# Antibody mutations against archaeal ribosomal protein L29

The target is L29, a protein of the archaeal 50S ribosomal subunit. Its site is a helical surface that mixes charged and polar side chains with aromatic ones.

Target sequence: MSPDEIINIREQLFQLERRIKPLEWDSSRNQINEFKKLELGKLQAEHLSLSKKLQELQEERKKGEQKE

Starting antibody Fv: VH: EVQLVESGGGLVQPGGSLRLSCAASGFTVSDYLMNWVRQAPGKGLEWVGEIWSKKNGGTTHYAESVKGRFTISRDDSKNSLYLQMNSLKTEDTAVYYCAREPESSYSDGSDEGRLDPWGQGTTVTVSS VL: DIVMTQTPLSLSVTPGQPASISCKSSQSLLTESGLQLLNWVLQKPGQSPQRLIYEASNRFSGVPDRFSGSGSGTDFTLKISRVEAEDVGVYYCMQTWYPSTFGQGTKLEIK

Backbone model:
Amino acid sequence: MSPDEIINIREQLFQLERRIKPLEWDSSRNQINEFKKLELGKLQAEHLSLSKKLQELQEERKKGEQKE
Amino acid sequence: EVQLVESGGGLVQPGGSLRLSCAASGFTVSDYLMNWVRQAPGKGLEWVGEIWSKKNGGTTHYAESVKGRFTISRDDSKNSLYLQMNSLKTEDTAVYYCAREPESSYSDGSDEGRLDPWGQGTTVTVSS
Amino acid sequence: DIVMTQTPLSLSVTPGQPASISCKSSQSLLTESGLQLLNWVLQKPGQSPQRLIYEASNRFSGVPDRFSGSGSGTDFTLKISRVEAEDVGVYYCMQTWYPSTFGQGTKLEIK
């Protein structure tokens, strides 16, 4: 598992978070159409998946550093 | 040499329409998050709206003060960004800037990824 | 909307001396991935705005290293270690959550 994978996942999460926020705003104001609603759901699922993977990778790295 | 040039400003009556253009050179507009920012005379900066890169969905988003009246678009064949302004109000009087914003926090350290190009601005005056 | 509050609104500095500008947001700008969605923008007299700092602490290309940003969550600071005459202008903090908003600006002048 390379350090570049962690950096790449963090970059993807950054882009997702910035794309999600305007759609969540529209949703909270009942101003979201069906196209944007489907987009929001897709991005949130992708964000959740990547967030879990990042957390797992960071915990593996932390455990490795503690054993040394 | 990265450059942005706004045009299309002018004098218009309340309720009128105006279309601003932002011509880009030295980079491909559709690859970047692009912004419109305005500044009323003697006032601070105000974000107007954005259009995301093609690869990041190409979605547009607007400040509440302009939502429903302004539309951001781009034309890839002309490498240009547009701001269509309808139902103009005197409060819309400002200098309008287009700007490129980085979409990533973890660029590879290249100087290109850390450039901050802005246009010189175009003036819109909404007055009776 | 996220309100951005700058202090001071005006600052007069002797050349060569440090300057510090504070920016507070009405809610956290920290993302779930640990990033700070805060920019610093300078508008010099008669010029277009230019961004100095992105994500609280990173300099844009061509920005001198006497400019540094720090802070987290809701409290952010821009520091100029040694003010020069070319640093005169109005400094804005800007949050890039949604909808993006600017502080009121801090006018920096030379004594």

Numbering is sequential along each chain, and antibody residues are marked heavy or light. All structures and effects on binding come from computer prediction, not measurement. The starting design, our first running best, has no reliable placement on the target.

## Light CDR1 and heavy CDR3

Relative to the running best, is the light Ser33→Tyr candidate predicted to be a tighter or a looser binder? Looser. A bulky ring replaces a small side chain in CDR1, but neither version docks convincingly, so contacts cannot explain the loss.

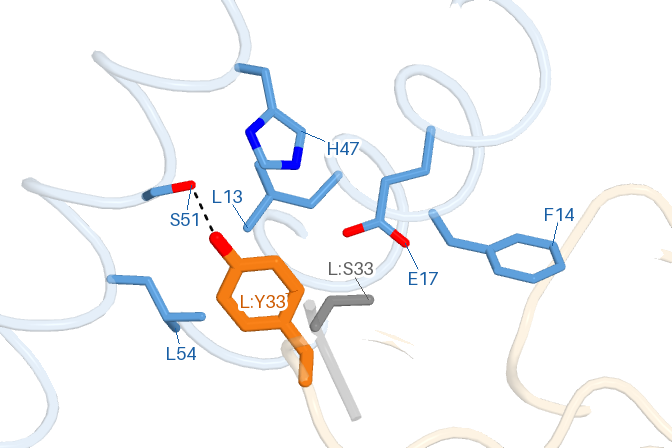
Light Ser33→Tyr, with the old side chain gray, the new one orange and target residues, including Leu13, Phe14 and Glu17, blue. In every panel, a dashed line is a polar contact in that particular model; the text goes by what most predictions agree on, which may be fewer bonds.

Does heavy Glu103→Asp weaken or strengthen predicted binding? It weakens it. This CDR3 mutation keeps the negative charge and shortens the side chain by one carbon. Reach may matter, though both poses are too uncertain to tell.

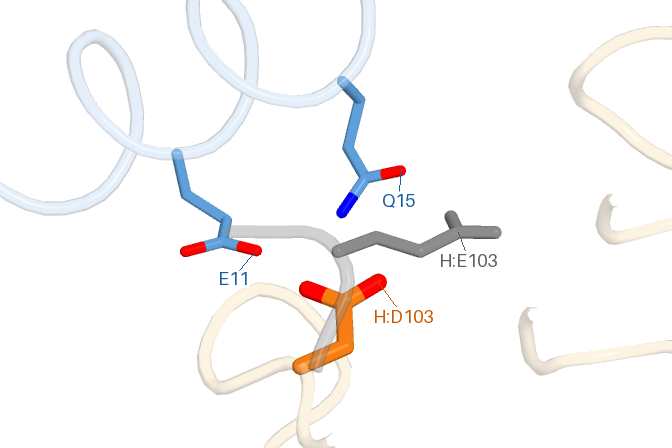
Heavy Glu103→Asp near target Glu11 and Gln15, with the old binder laid onto the new pose.

Is heavy Ser105→Lys expected to bring stronger binding than that of the running best? No, predicted binding weakens. CDR3 gains a long, positively charged side chain, and the antibody's placement remains unresolved.

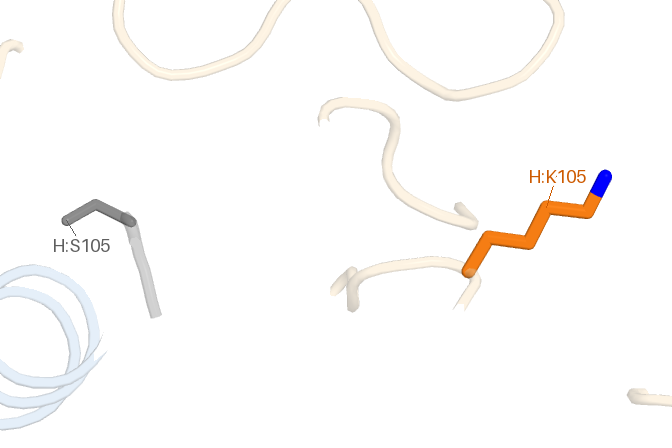
Heavy Ser105→Lys, with the old binder laid onto the new pose and no target residue close enough to draw.

Is there any predicted binding penalty from heavy Tyr106→His? None, and no bonus either. One polar ring replaces another in CDR3, with no trustworthy contacts for either. Tyrosine stays.

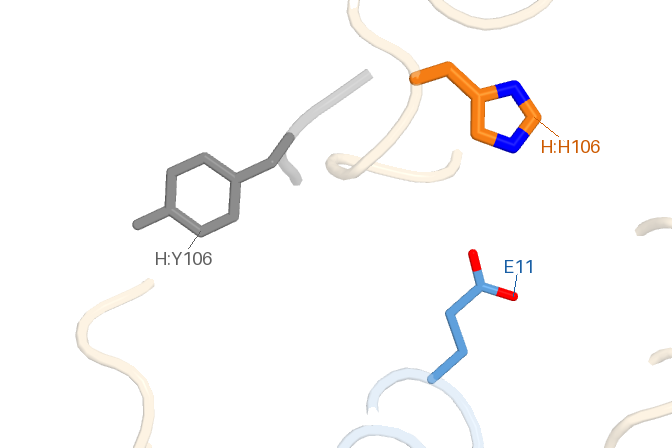
Heavy Tyr106→His near target Glu11, with the old binder laid onto the new pose.

## Light CDR3 and neighboring CDR1

Is light Tyr98→Trp modelled as binding more tightly or more loosely than the running best? More loosely. The larger double ring may be harder to accommodate in CDR3, although there is no dependable pose to confirm this.

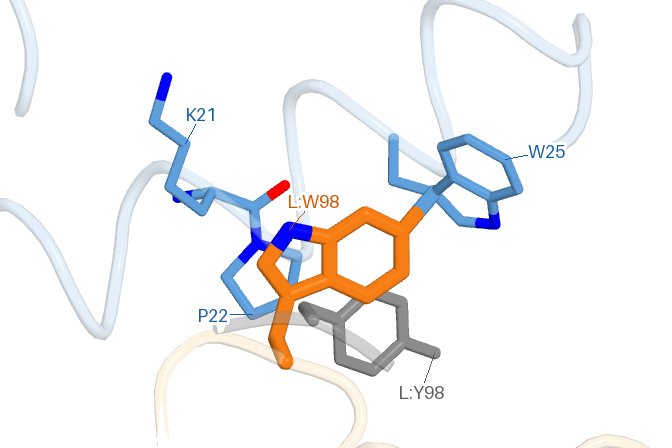
Light Tyr98→Trp beside target Lys21, Pro22 and Trp25.

Does light Gly34→Asn weaken or strengthen computed binding? Neither; it holds about steady. The asparagine adds an amide to CDR1 but finds no consistent partner on the target. The starting design remains the running best.

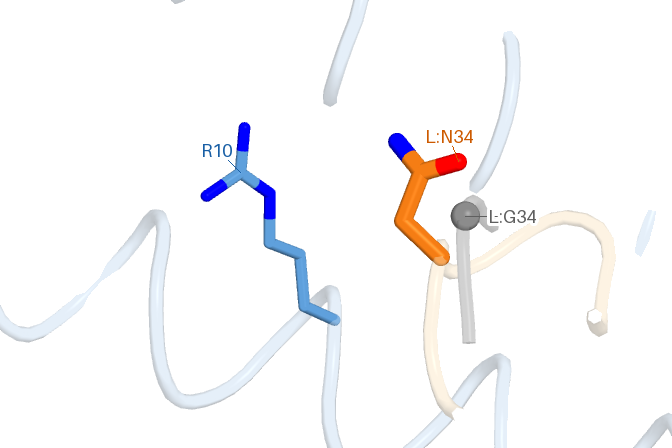
Light Gly34→Asn near target Arg10.

Does light Tyr98→Phe bring about stronger predicted binding? Yes, and the mutation is carried forward. With the hydroxyl removed, the antibody takes a defined pose in which the ring rests against target Lys21, Pro22 and Trp25. The lysine's hydrocarbon stem and the two target rings offer a largely nonpolar surface, which plausibly suits phenylalanine better than the larger, more polar tyrosine or tryptophan.

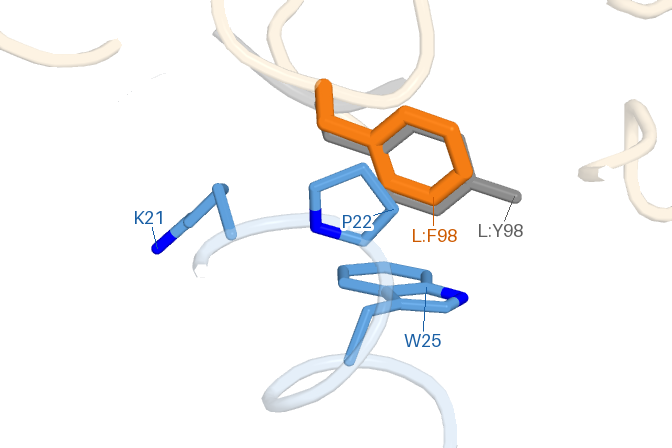
Light Tyr98→Phe beside target Lys21, Pro22 and Trp25.

## Heavy CDR3 and CDR2

Does heavy Ser105→Leu carry a predicted binding penalty? Yes. In the running best, the serine lies against target Phe14; with leucine, the pose becomes uncertain. A hydrophobic side chain might seem a natural partner for that ring, but both leucine and lysine lose here, suggesting that space is limited.

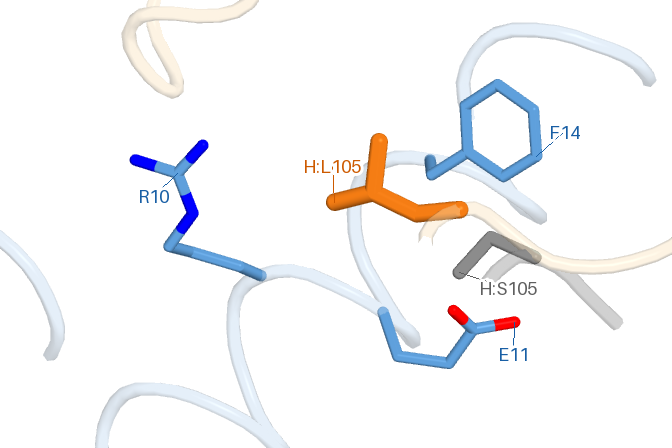
Heavy Ser105→Leu with target Arg10, Glu11 and Phe14.

Relative to the running best, is the heavy Asn56→Thr candidate predicted to be tighter or looser? Far tighter, and it becomes the running best. The CDR2 asparagine lies against target Arg19 and hydrogen-bonds to it, including through backbone, whereas threonine only grazes target Gln15 and Arg19.

Elsewhere, light Trp97 gains packing with target Arg18, and light Glu32 with target His47. Heavy Thr60, His61 and Lys67 lose their respective contacts with target Lys36, Leu23 and Gln31. Threonine's own contacts do not explain so large a gain; giving up the asparagine's bonds may let the whole antibody sit more favorably.

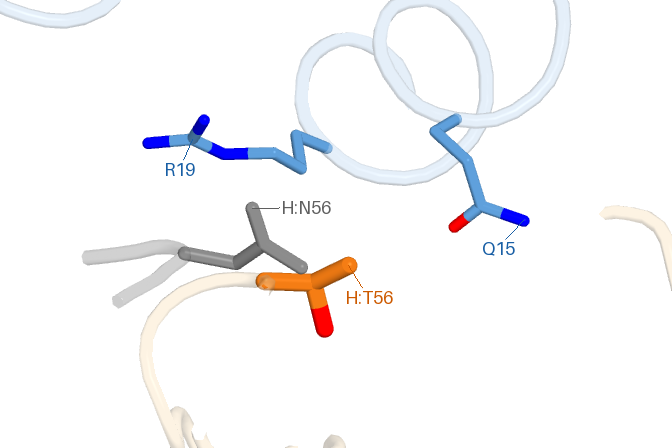
Heavy Asn56→Thr with target Gln15 and Arg19.

Does heavy Ser104→Glu weaken or strengthen modelled binding? It weakens it greatly. The CDR3 serine hydrogen-bonds to target Glu11 and touches target Phe14, while the glutamate candidate cannot be placed reliably. A longer, negative side chain probably crowds this spot and repels target Glu11.

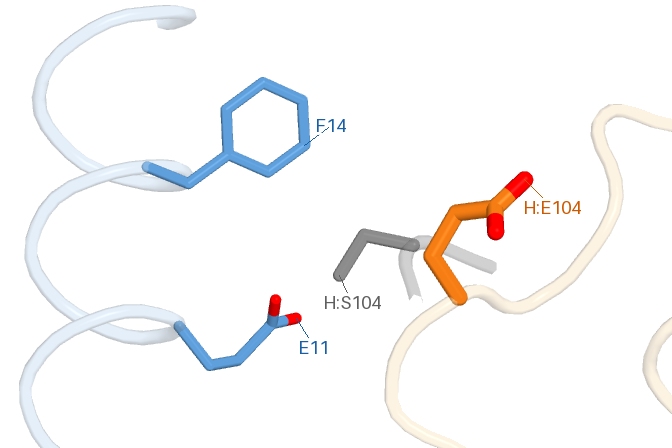
Heavy Ser104→Glu near target Glu11 and Phe14, with the candidate laid onto the earlier design's pose.

## The light chain along the target helix

Is light Ser33→Thr expected to give stronger binding than the running best? No, predicted binding is far weaker. The serine makes backbone hydrogen bonds with target Arg10 and Glu17, has a further hydrogen bond to that glutamate, and nestles against target Leu13 and Phe14. Threonine keeps no stable contact, and neighboring light Glu32 loses its packing with target His47.

Threonine retains a hydroxyl, so its extra methyl branch is the likely problem. A snug fit would also agree with the earlier loss from tyrosine.

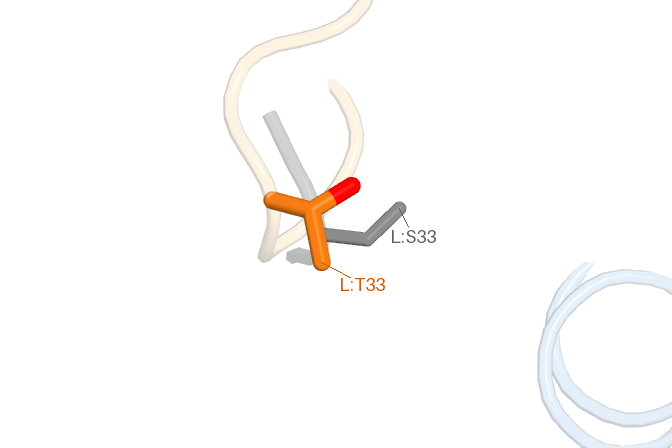
Light Ser33→Thr, with the old binder laid onto the new pose and no target residue within drawing range.

Any predicted binding penalty from light Phe98→Val? None; it is a bonus, and valine is carried forward. The pose shifts, and the ring's contacts with target Lys21, Pro22 and Trp25 give way to packing against target Arg18 and Arg19. Valine also makes a backbone-to-backbone hydrogen bond with the first arginine and a backbone hydrogen bond to the second.

Heavy Trp52 moves from target Arg18 to Gln15 and Leu16, and heavy Lys55 gains a hydrogen bond to target Asn8. Heavy His61 leaves target Pro22, and heavy Glu64 loses its salt bridge with target Arg29. Taken together, tryptophan, tyrosine, phenylalanine and valine suggest that a smaller, nonpolar side chain suits this position, perhaps by letting the loop's backbone approach the helix.

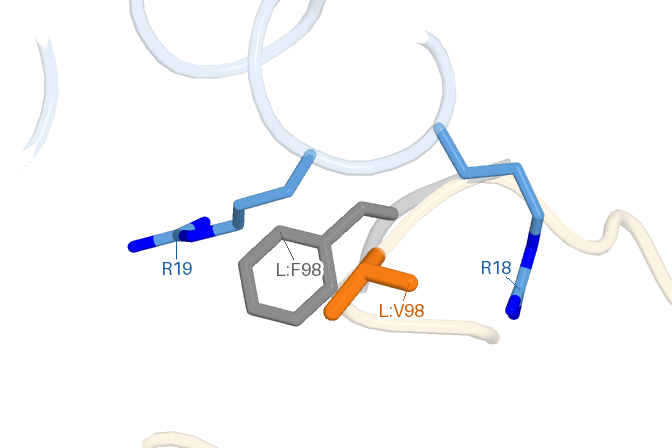
Light Phe98→Val with target Arg18 and Arg19, the old binder laid onto the new pose.

## Around the rim of the interface

Is heavy Tyr106→Phe predicted to bind more tightly or more loosely than the running best? Neither; expected affinity is about equal, so tyrosine stays. Tyrosine has no persistent target contact, while phenylalanine leans on target Arg10 and Phe14. The added packing brings no clear benefit and, as with histidine, the choice of ring seems to matter little.

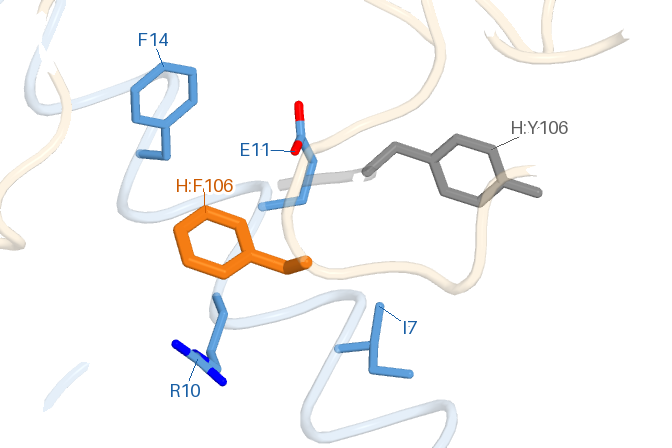
Heavy Tyr106→Phe with target Ile7, Arg10, Glu11 and Phe14, the old binder laid onto the new pose.

Does light Phe60→Leu weaken or strengthen predicted binding? Neither, and it is not kept. Neither side chain engages the target steadily from this CDR2 position.

Elsewhere, heavy Leu33 gains packing with target Gln15, heavy Ser107 a hydrogen bond to target Glu11, and light Glu32 a salt bridge with target Lys21. Heavy Lys67 moves away from the like charge of target Arg19, but heavy Lys55 loses its bond to target Asn8. These changes appear to have little net effect.

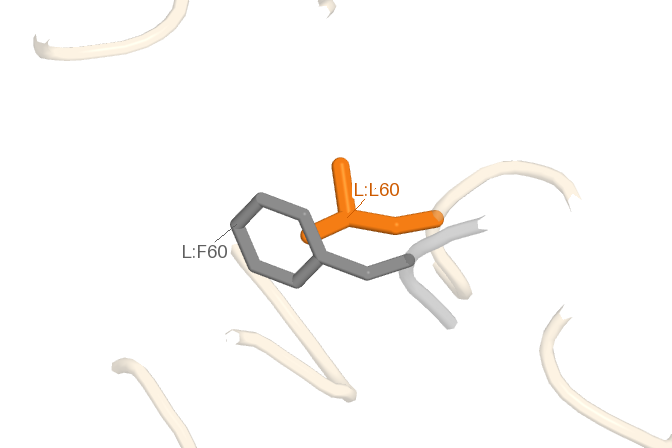
Light Phe60→Leu, with no target residue near enough to show.

Does light Glu32→Tyr bring about stronger computed binding? No, it roughly matches the running best, and glutamate stays. The CDR1 glutamate makes a backbone hydrogen bond to target Glu17 but also puts two negative charges close together. Tyrosine instead packs against that residue and hydrogen-bonds to target Glu24. Heavy Ser107 gains a bond to target Glu11, and light Ile2 meets target Trp25. Relief of the repulsion may be offset by the lost backbone bond.

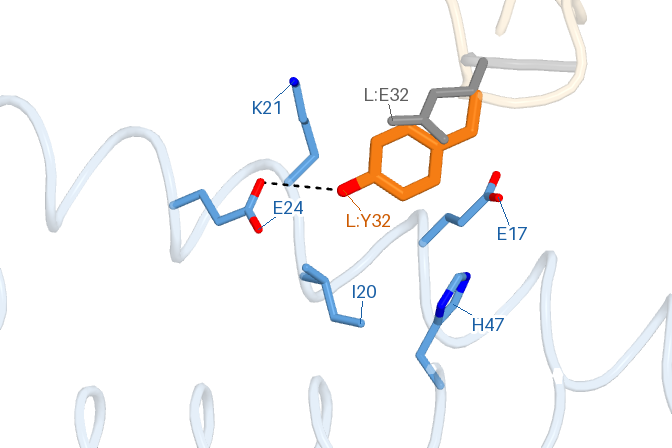
Light Glu32→Tyr among target residues including Glu17, Lys21 and Glu24.

## The heavy chain along the target helix

Is any binding penalty expected from heavy Ser104→Gly? None, and no bonus either, so serine stays. Its packing against target Phe14 is exchanged for a backbone hydrogen bond to target Glu11, while heavy Glu64 gains a salt bridge with target Lys36. Set beside the large loss with glutamate, this suggests that being small and uncharged matters more than having a hydroxyl.

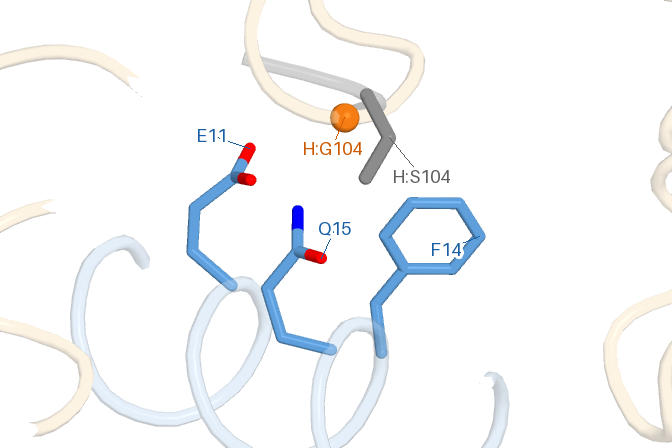
Heavy Ser104→Gly with target Glu11, Phe14 and Gln15.

Relative to the running best, is heavy Leu33→Phe modelled as tighter or looser? Neither; predicted affinity is similar, and leucine stays. The CDR1 leucine only brushes target Gln15 and Arg18, whereas phenylalanine packs against that glutamine. Heavy Trp52 trades target Gln15 for Leu43, and heavy Thr56 trades target Gln12 for Leu16. Heavy Glu101 gains a salt bridge with target Arg18, while heavy Lys55 loses its bond to target Asn8. The ring seems to redistribute contacts without improving the fit.

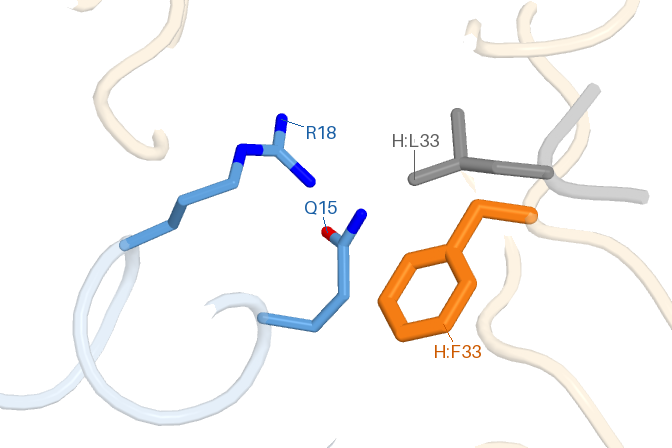
Heavy Leu33→Phe with target Gln15 and Arg18.

## The whole interface

The best design overall carries heavy Asn56→Thr + light Tyr98→Val. It has a confidently modelled interface and is predicted to bind far better than the start.

Its sequence: VH: EVQLVESGGGLVQPGGSLRLSCAASGFTVSDYLMNWVRQAPGKGLEWVGEIWSKKTGGTTHYAESVKGRFTISRDDSKNSLYLQMNSLKTEDTAVYYCAREPESSYSDGSDEGRLDPWGQGTTVTVSS VL: DIVMTQTPLSLSVTPGQPASISCKSSQSLLTESGLQLLNWVLQKPGQSPQRLIYEASNRFSGVPDRFSGSGSGTDFTLKISRVEAEDVGVYYCMQTWVPSTFGQGTKLEIK

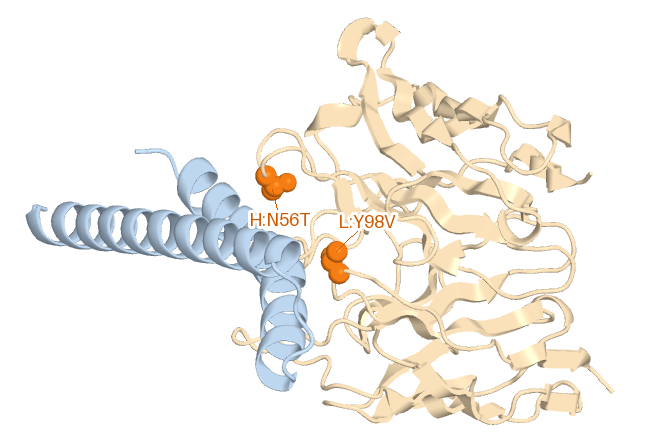
The final complex, with the target pale blue, the binder pale orange and side chains that differ from the start as orange spheres.

The predictions favor a binder that follows the target helix from Asn8 to Trp25. Two tryptophans provide broad packing: heavy Trp52 against target Gln15, Leu16 and Arg19, and light Trp97 against target Glu17, Arg18, Lys21, Pro22 and Trp25. Target Arg18 forms a salt bridge with heavy Glu50 and backbone hydrogen bonds with light Thr96 and Val98, while light Leu35 and Leu37 cover target Phe14. Apart from light 98, these positions are not varied, so their importance is inferred from contacts alone.

Around them, the predictions favor compact side chains: valine at light 98, threonine at heavy 56, serine at light 33 and heavy 105, and serine or glycine at heavy 104. They disfavor bulk or branching at light 33, long side chains at heavy 105, a large polar ring at light 98, and an acid at heavy 104 beside target Glu11. Shortening heavy Glu103 also costs, at least in the starting design. At the rim, extra contacts alone bring no clear gain in predicted binding.